A minibinder against an SsgA family regulator from Nocardiopsis

The binder covered a surface of this sporulation and cell division regulator in which hydrophobic side chains of a C-terminal helix lay beside strands and loops rich in aspartate. The binder itself was a 94-residue chain with four helices. Structures and outcomes alike were computed, and each statement about binding came from a predicted assessment of the interface, never a measurement.

Target sequence: MVQNTPAQPITHHIVGMLIGPPDTLVTLALSYDAADPYTASLVFPATEGHPDGVVWDIDRGTLAQGLTRPAGDGDVRVAPHTRHGRNPRASRGIALDFFGPGQFARMVLNQTDLTRFLADTYEAVPSGTEPTRLDVDDTIARLLGAA

Starting binder: SKRRRIFEAALRYLRALLDPDYLENVSPEEAEAFYRRMKELLENYLERESDPERGREALEELLEYLKENKRILEQPHWYVFFKMVRRGVEAEGR

Predicted starting complex, target first:
């Protein structure tokens, strides 16, 4: 039975390239919840080394800016990943650099996949309307009551 | 403590937001004042949290300042800071 509940998160399942020796194809989900309107998430499935999976959060606006020019917030950097070789059929990649404790990781994602995902998120929560989804007043009231 | 670690991370994040590239809708003067006051309020709460009455008073002062600055907290990166502070306040079941 379908209840009248808030809209479910927007989720797109995609394939990315984890850069290393060797470069490795990785399946992941892009996730966006309108209740947290500024955040997009990269959700990696469980593996032997990470039995609970891994989630990387990034600002939606930063991700969108990174599709055309370098953008970041200190722990994450997003930028076009231009490949030389001039293959006209190759989709442009977008590099996401993550700086963890003592570690660095780079993923290259397909620009078309990111554009489709972001378009869905901006259709649901248009740019500039994010404040209408925030719970700042409710959160503060709850924290004051718990004090 | 866990709360201290969370607040320290939140303040490092907030300091990074003082970079002009992140100040789109917050003036440099507003951002600097917000940073300095948040640092005082978070440290004050950490110093007083073990005393029920003084801890409550420090928390109320912190939360009132956040309420006064709702406009800043609703900006993209600044809302992330707010979520970190929320997590720190909630950290030890308080």
């Amino acid at each position: 039975m379908v209840q009248n509940t808030p809209a479910q998160p927007i989720t797109h399942h995609i394939v990315g390239m984890l850069i290393g020796p060797p470069d490795t194809l990785v399946t992941l989900a892009l996730s966006y919840d309108a209740a947290d309107p500024y955040t997009a998430s990269l959700v990696f499935p469980a593996t032997e080394g990470h039995p609970d999976g891994v989630v990387w959060d990034i600002d939606r606006g930063t991700l969108a800016q990174g599709l055309t020019r370098p953008a970041g917030d200190g722990d994450v950097r997003v930028a076009p990943h231009t490949r030389h070789g001039r293959n006209p059929r190759a989709s442009r990649g977008i590099a996401l650099d993550f700086f963890g404790p003592g570690q660095f990781a780079r993923m290259v994602l397909n620009q078309t996949d990111l554009t489709r995902f972001l378009a869905d998120t901006y259709e649901a929560v248009p740019s500039g309307t994010e404040p209408t989804r925030l719970d700042v007043d409710d959160t503060i009231a709850r924290l004051l009551g718990a004090a | 403590s866990k709360r201290r670690r969370i607040f320290e991370a939140a303040l490092r994040y907030l300091r990074a937001l003082l970079d002009p590239d992140y100040l789109e809708n917050v003036s440099p003067e507003e951002a600097e004042a917000f940073y300095r006051r948040m640092k005082e309020l978070l440290e004050n709460y950490l110093e007083r949290e073990s005393d029920p009455e003084r801890g409550r008073e420090a928390l109320e002062e912190l939360l009132e300042y956040l309420k006064e600055n709702k406009r800043i907290l609703e900006q993209p990166h600044w809302y992330v800071f707010f979520k970190m502070v929320r997590r720190g306040v909630e950290a030890e079941g308080r």

At the outset, the binder's third and fourth helices lay against the target helix running from Val136 to Leu144, and the loop between them met the target's Tyr38 and Leu134. Each variant was made from, and compared with, the current lead. Residues below belong to the binder unless assigned to the target.

1. The first variant combined R56N, E64A, L66V and P76A. Arg56 had no steady contact, Glu64 and Leu66 grazed target Leu144 and Ile140, respectively, and Pro76 rested on target Tyr38. Predicted binding was weaker, and the starting design was kept. No reliable complex emerged, so the loss could not be traced to one replacement.

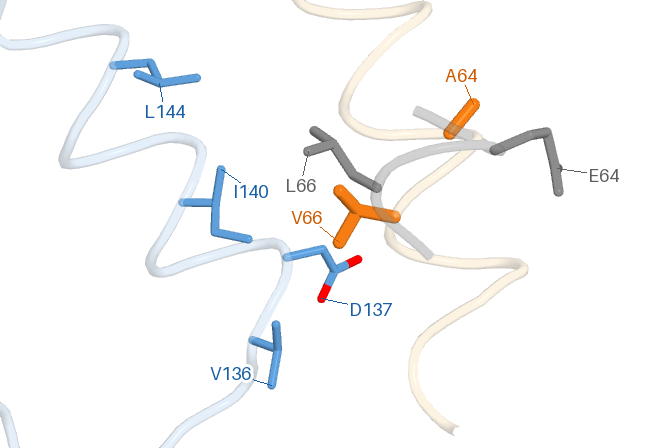
L66V and E64A near target Ile140 and Leu144, with old side chains gray, new ones orange and target residues blue. Dashes in these pictures mark polar contacts in a single prediction; the description keeps to bonds found in a majority of the models.

2. F82W and V89I altered the fourth helix, where Phe82 lay against target Val136, Thr139 and Ile140, and Val89 against target Leu143. The pair was predicted to strengthen binding and became the current lead. Both new residues kept these partners, and Lys67 now packed against target Ile140. Larger nonpolar side chains probably covered the target helix more fully, although their separate contributions were unknown.

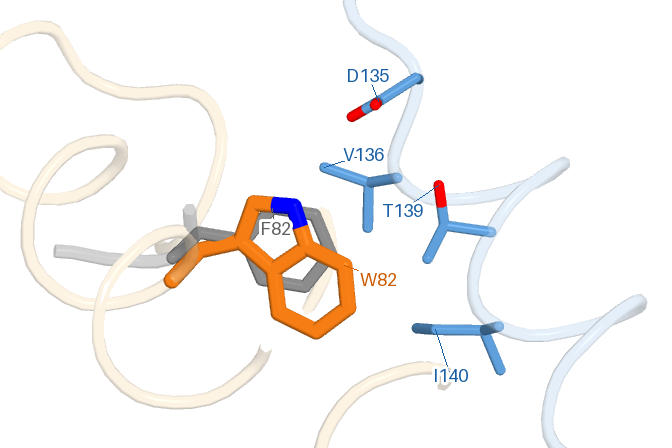
F82W beside target Val136, Thr139 and Ile140.

3. E74P and P76V changed the loop. Glu74 touched target Leu134 and hydrogen-bonded through its backbone to target Tyr38, on which Pro76 sat. The modelled interaction got much weaker, and the variant was discarded. Its placement was uncertain; moving a proline, which restricts the backbone, may have reshaped the loop.

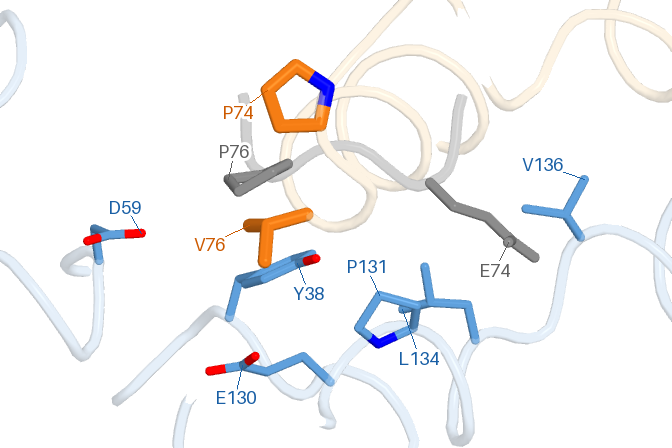
E74P and P76V, overlaid on the earlier pose, near target Tyr38 and Leu134.

4. E64M and Y79E replaced Glu64, at the fringe of target Leu144, and Tyr79, which packed against target Tyr38, Leu134 and Val136. This variant was predicted to bind far more weakly and was dropped. No dependable pose was found. A carboxylate would plausibly be a poor substitute for a ring among these largely nonpolar partners.

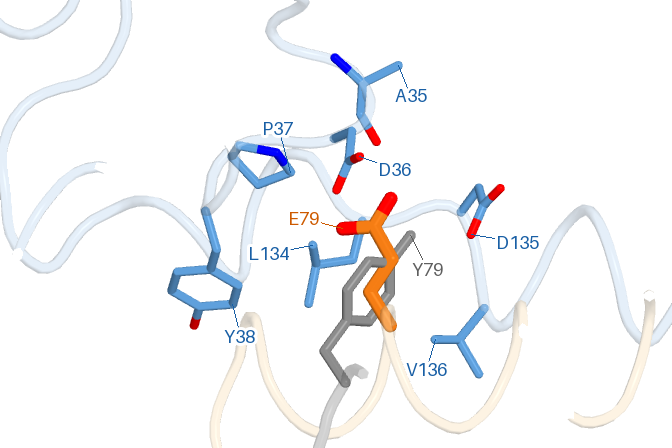
Y79E, overlaid on the earlier pose, near target Tyr38, Leu134 and Val136.

5. L66M and K67W both concerned target Ile140, which Leu66 brushed and Lys67 leaned on. Predicted binding was much weaker, so the lead stood. The binder could not be placed with confidence. Tryptophan may have been too bulky here, and it removed a positive charge near target Asp137.

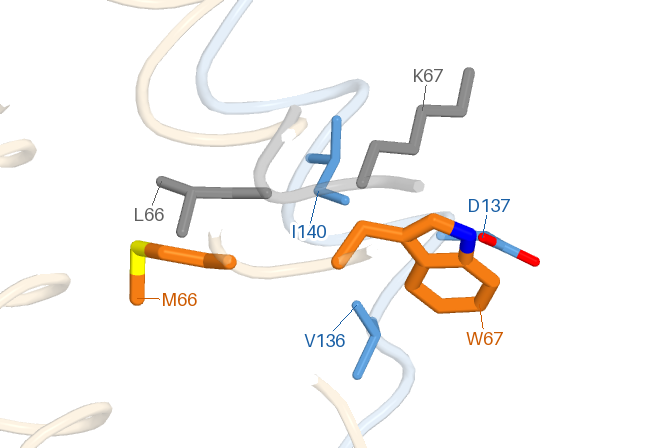
K67W and L66M near target Val136, Asp137 and Ile140.

6. Of the residues changed by R48N, K83T, E92D and G93P, only Lys83 steadily touched the target, forming a salt bridge with its Asp36 and a hydrogen bond with its Thr39. The combination was predicted to bind far more tightly and became the current lead. Thr83 gave up the salt bridge but packed against both partners and kept the hydrogen bond. Arg12 gained a salt bridge to target Asp75 and contact with target Pro101, and Tyr22 a hydrogen bond to target Asp73, while Glu74 lost its backbone bond. The shorter residue at 83 may have let the binder settle closer, but the other three replacements, though out of contact, could have contributed.

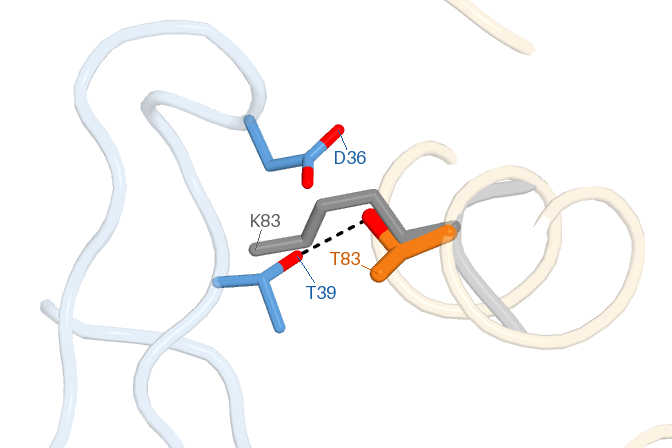
K83T beside target Asp36 and Thr39, with the old binder overlaid on the new pose.

7. L63T, Y79W, I89E and R94E came next. Leu63 covered target Ile140, Leu143 and Leu144, and Ile89 also met Leu143. Tyr79 now lay along target Asp36, Pro37, Tyr38 and Leu134, hydrogen-bonding to the backbone of target Ala35; Arg94 was free. The set was predicted to be strongly deleterious and was rejected. No credible pose remained, perhaps because two hydrophobic contacts had turned polar at once.

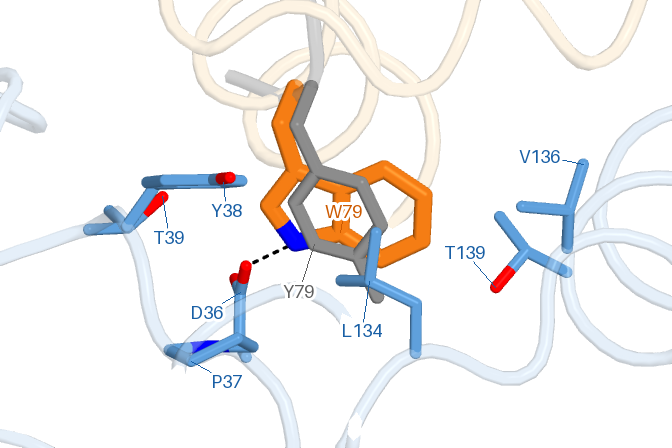
Y79W near target Asp36, Pro37, Tyr38 and Leu134.

8. A16L, K67Y, E74M and H77N were made together. Ala16 skimmed target Gly74, Lys67 skimmed target Asp137 and Ile140, Glu74 touched target Leu134, and His77 hydrogen-bonded to target Asp59 and Asp73. Predicted binding fell sharply, leaving the lead unchanged. The model gave no trustworthy arrangement; crowding by larger residues at 16 and 67 was one possible cause.

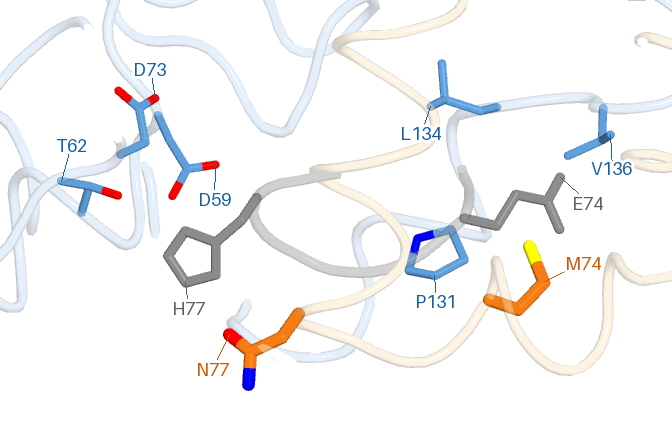
E74M and H77N near target Asp59, Asp73 and Leu134.

9. W82F, T83K, I89V and P93G restored four starting residues. Trp82 and Ile89 had lain on the target helix, Thr83 on target Asp36 and Thr39, and Pro93 on nothing. The reversal was predicted to weaken binding greatly and was not kept. The Lys83 salt bridge and Glu74 backbone bond returned, but Leu63, Tyr79 and Val80 lost their packing on target Ile140, Pro37 and Thr39, respectively. Close fit apparently mattered more than the recovered polar bonds, and the retained R48N and E92D were not enough by themselves.

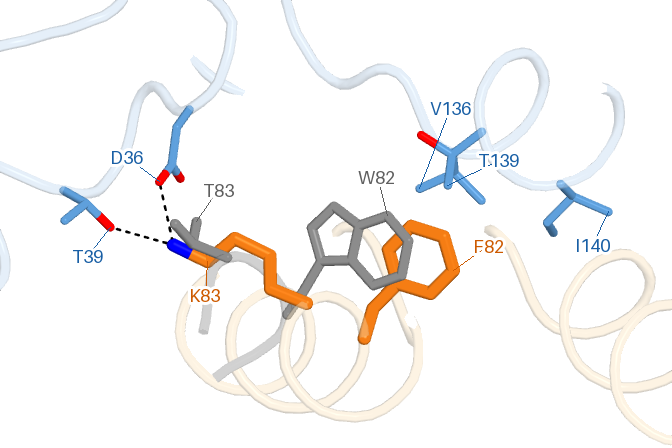
W82F and T83K beside target Asp36, Thr39, Val136, Thr139 and Ile140.

10. K70R and H77T replaced Lys70, salt-bridged to target Asp137, and His77, hydrogen-bonded to target Asp59 and Asp73. The pair was predicted to be neutral, and the lead was retained. Arg70 preserved the bridge and reached target Val136, while Thr77 touched both aspartates without hydrogen bonds. Small gains and losses elsewhere may have balanced, and the bonds of His77 seemed dispensable.

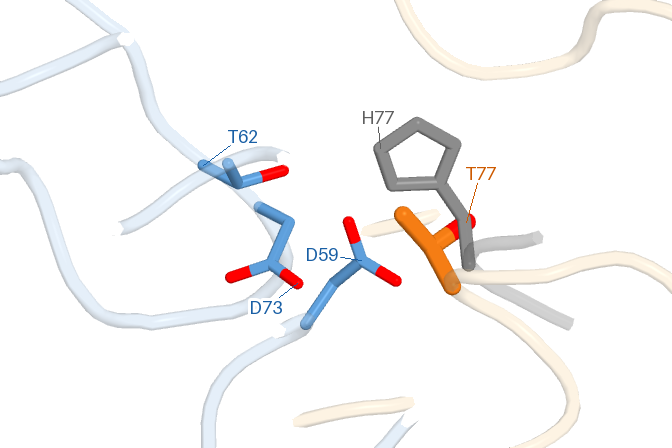
H77T beside target Asp59, Thr62 and Asp73.

11. A16G, P76T, Y79F and R94K affected Ala16 near target Gly74, Pro76 on target Tyr38, Tyr79 along the target's Ala35 to Tyr38 stretch, and the uninvolved Arg94. The modelled interaction became far weaker, and the variant was set aside. Its pose was unresolved. Phenylalanine lacks tyrosine's hydrogen-bonding hydroxyl and glycine tends to loosen helices, but neither effect was isolated.

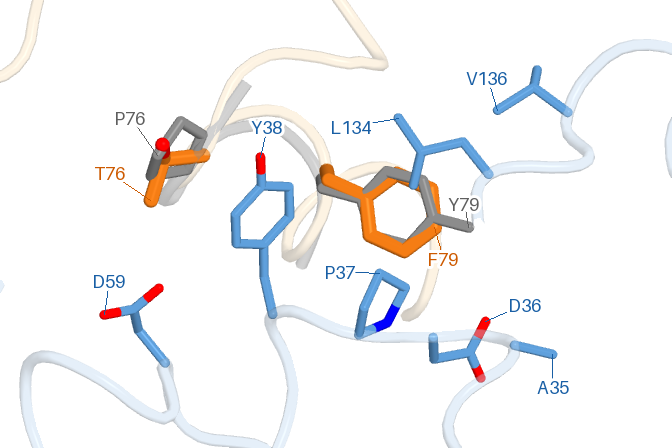
Y79F and P76T near target Ala35, Pro37, Tyr38 and Leu134.

12. P76M and M84K exchanged residues that packed against target Tyr38 and Asp57, respectively. Much weaker binding was predicted, and neither was carried forward. Although lysine might have paired with the aspartate, no reliable complex formed, and the contacts offered no explanation.

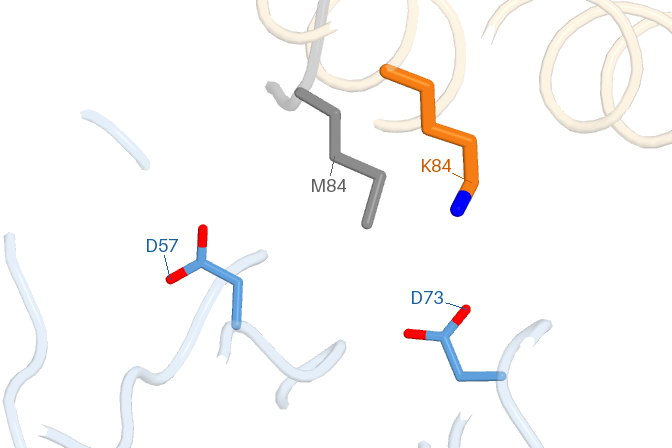
M84K near target Asp57 and Asp73.

13. R56M and L66E altered the third helix, where Arg56 now rested on target Ala147 and Leu66 only brushed target Ile140. The variant was predicted to bind much more weakly and was abandoned. It had no well-defined pose. Leu66 may have supported the binder's own fold, since all three variants replacing it lost their pose, though each carried other changes.

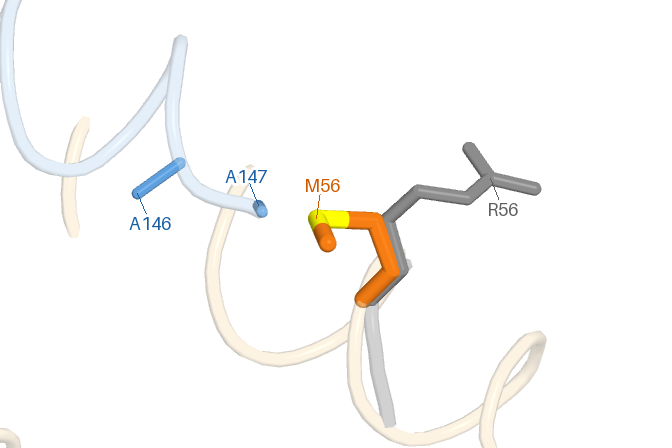
R56M, overlaid on the earlier pose, near target Ala146 and Ala147.

14. K67E and P76K replaced Lys67, lightly touching target Asp137 and Ile140, and Pro76, lying on target Tyr38. Predicted binding was weaker, and the lead held. Lys76 still met the tyrosine, so proline was not indispensable for docking. Glu67 packed against the isoleucine but sat close to the aspartate, suggesting repulsion, and Tyr22 and Thr83 each lost a hydrogen bond.

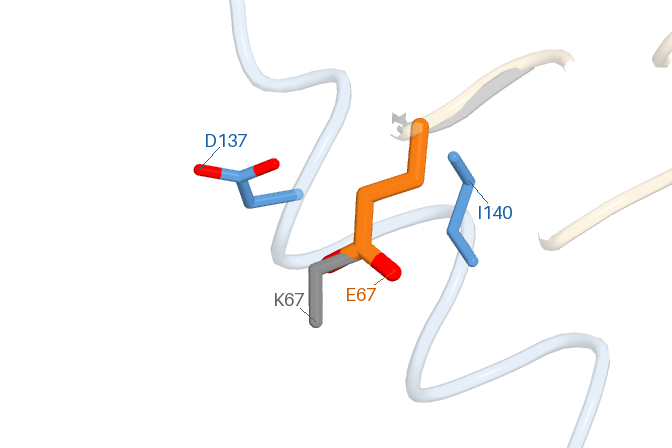
K67E beside target Asp137 and Ile140.

15. R5K, E74Y, T83D and R94D changed Arg5, salt-bridged to target Asp52; Glu74, on target Leu134; Thr83, on target Asp36 and Thr39; and the free Arg94. Together they were predicted to weaken binding severely and were dropped. No convincing pose survived. Asp83 would have faced target Asp36, making like-charge repulsion a plausible contributor.

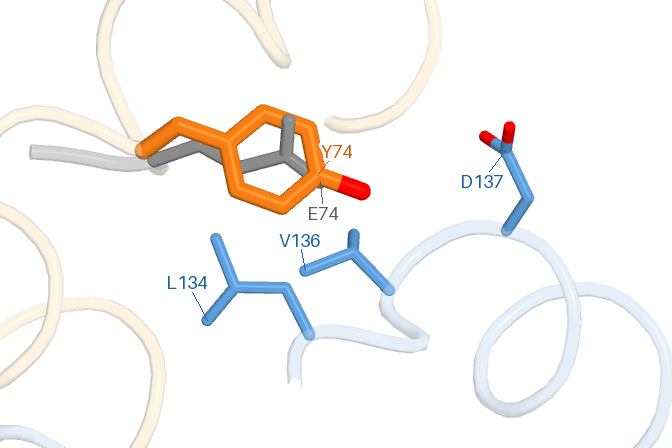
E74Y, overlaid on the earlier pose, near target Leu134, Val136 and Asp137.

16. Q75L and Y79L paired Gln75, which had no steady partner, with Tyr79, which spanned target Ala35 to Tyr38 and Leu134. The modelled interaction got weaker, so the lead remained. Leu75 stayed out of contact, and Leu79 touched target Tyr38, Pro131 and Leu134 without the backbone hydrogen bond. The binder shifted, gaining contacts with target Asp75 and Leu144 but losing Tyr22's bonds to target Gly72 and Asp73. Tyr79 probably helped set the binder's position.

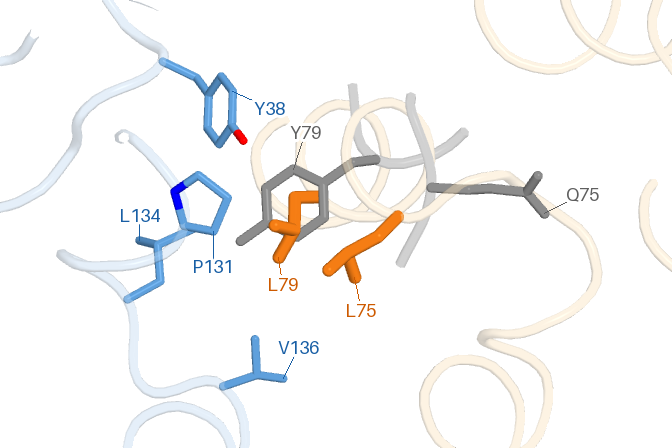
Y79L and Q75L near target Tyr38, Pro131 and Leu134, with the old binder overlaid on the new pose.

17. E74S, P76S, W82L and T83K replaced residues touching, in order, the target's Leu134, its Tyr38, its helix around Thr139, and its Asp36 and Thr39. These were predicted to be highly deleterious and were not adopted. The pose was indeterminate; smaller side chains at three contacts and the return of the long lysine may together have spoiled the fit.

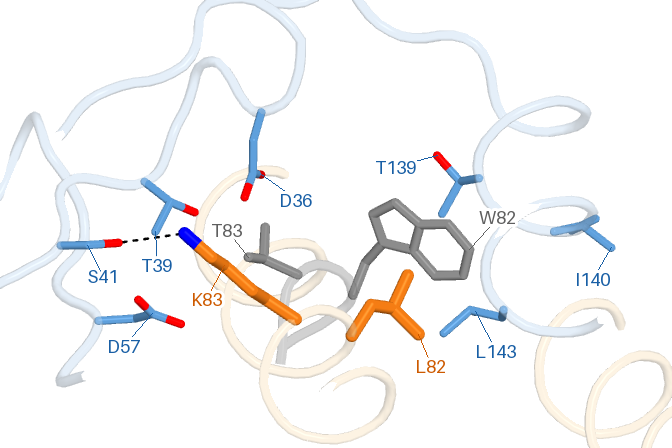
T83K and W82L near target Asp36, Thr39, Thr139 and Ile140.

18. E60D and M84F changed residues lying against target Leu144 and Asp57, respectively. Predicted binding was essentially unchanged, and the lead was kept. Both contacts persisted, suggesting some tolerance of size. Tyr79 gained a hydrogen bond to target Asp36, while Leu63 and Thr83 each lost some packing.

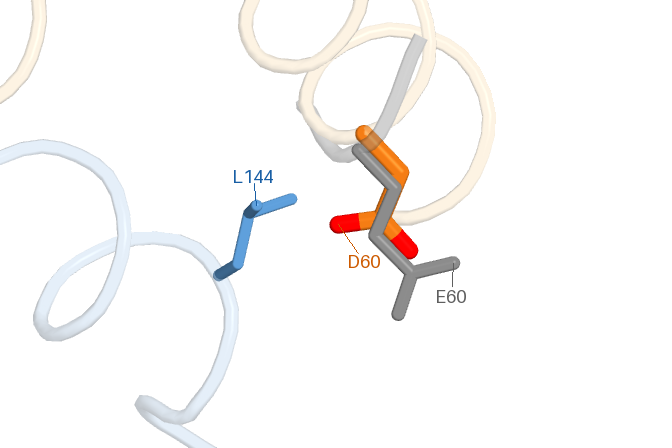
E60D beside target Leu144.

The best design was variant 6, carrying R48N, F82W, K83T, V89I, E92D and G93P. It had a confidently modelled interface and was predicted to bind far more tightly than the start.

Final binder: SKRRRIFEAALRYLRALLDPDYLENVSPEEAEAFYRRMKELLENYLENESDPERGREALEELLEYLKENKRILEQPHWYVFWTMVRRGIEADPR

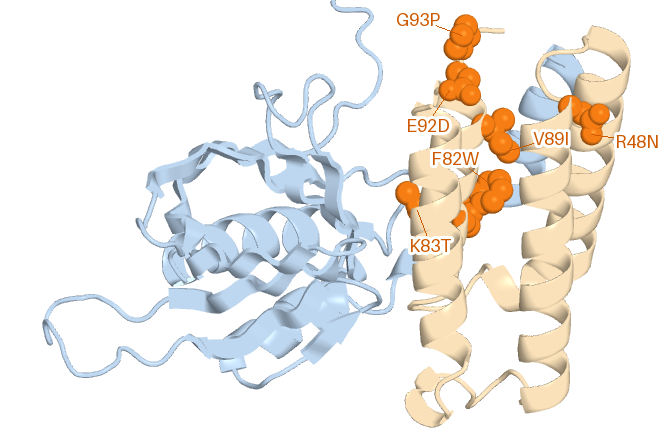
The final complex, with the target pale blue, the binder pale orange and side chains differing from the start as orange spheres.

For this target, the predictions favored generous nonpolar cover of its Val136, Ile140, Leu143 and Leu144, supplied by the binder's Leu63, Trp82 and Ile89. They favored tyrosine at 79 and compact threonine at 83 against the target's Ala35 to Thr39 stretch, with Pro76 on its Tyr38. Positive side chains suited the acidic surroundings: Arg5, Arg12, Lys70, Arg86 and Arg87 paired with target Asp52, Asp75, Asp137, Asp36 and Asp57, respectively, while Tyr13 and Tyr22 hydrogen-bonded to target Asp73. Positions 60, 70, 77 and 84 allowed some latitude. The predictions argued against acidic residues at 67 and 83, polar residues on the hydrophobic helix, and disturbing Leu66, Pro76 or Tyr79, although all these inferences came from variants with several replacements.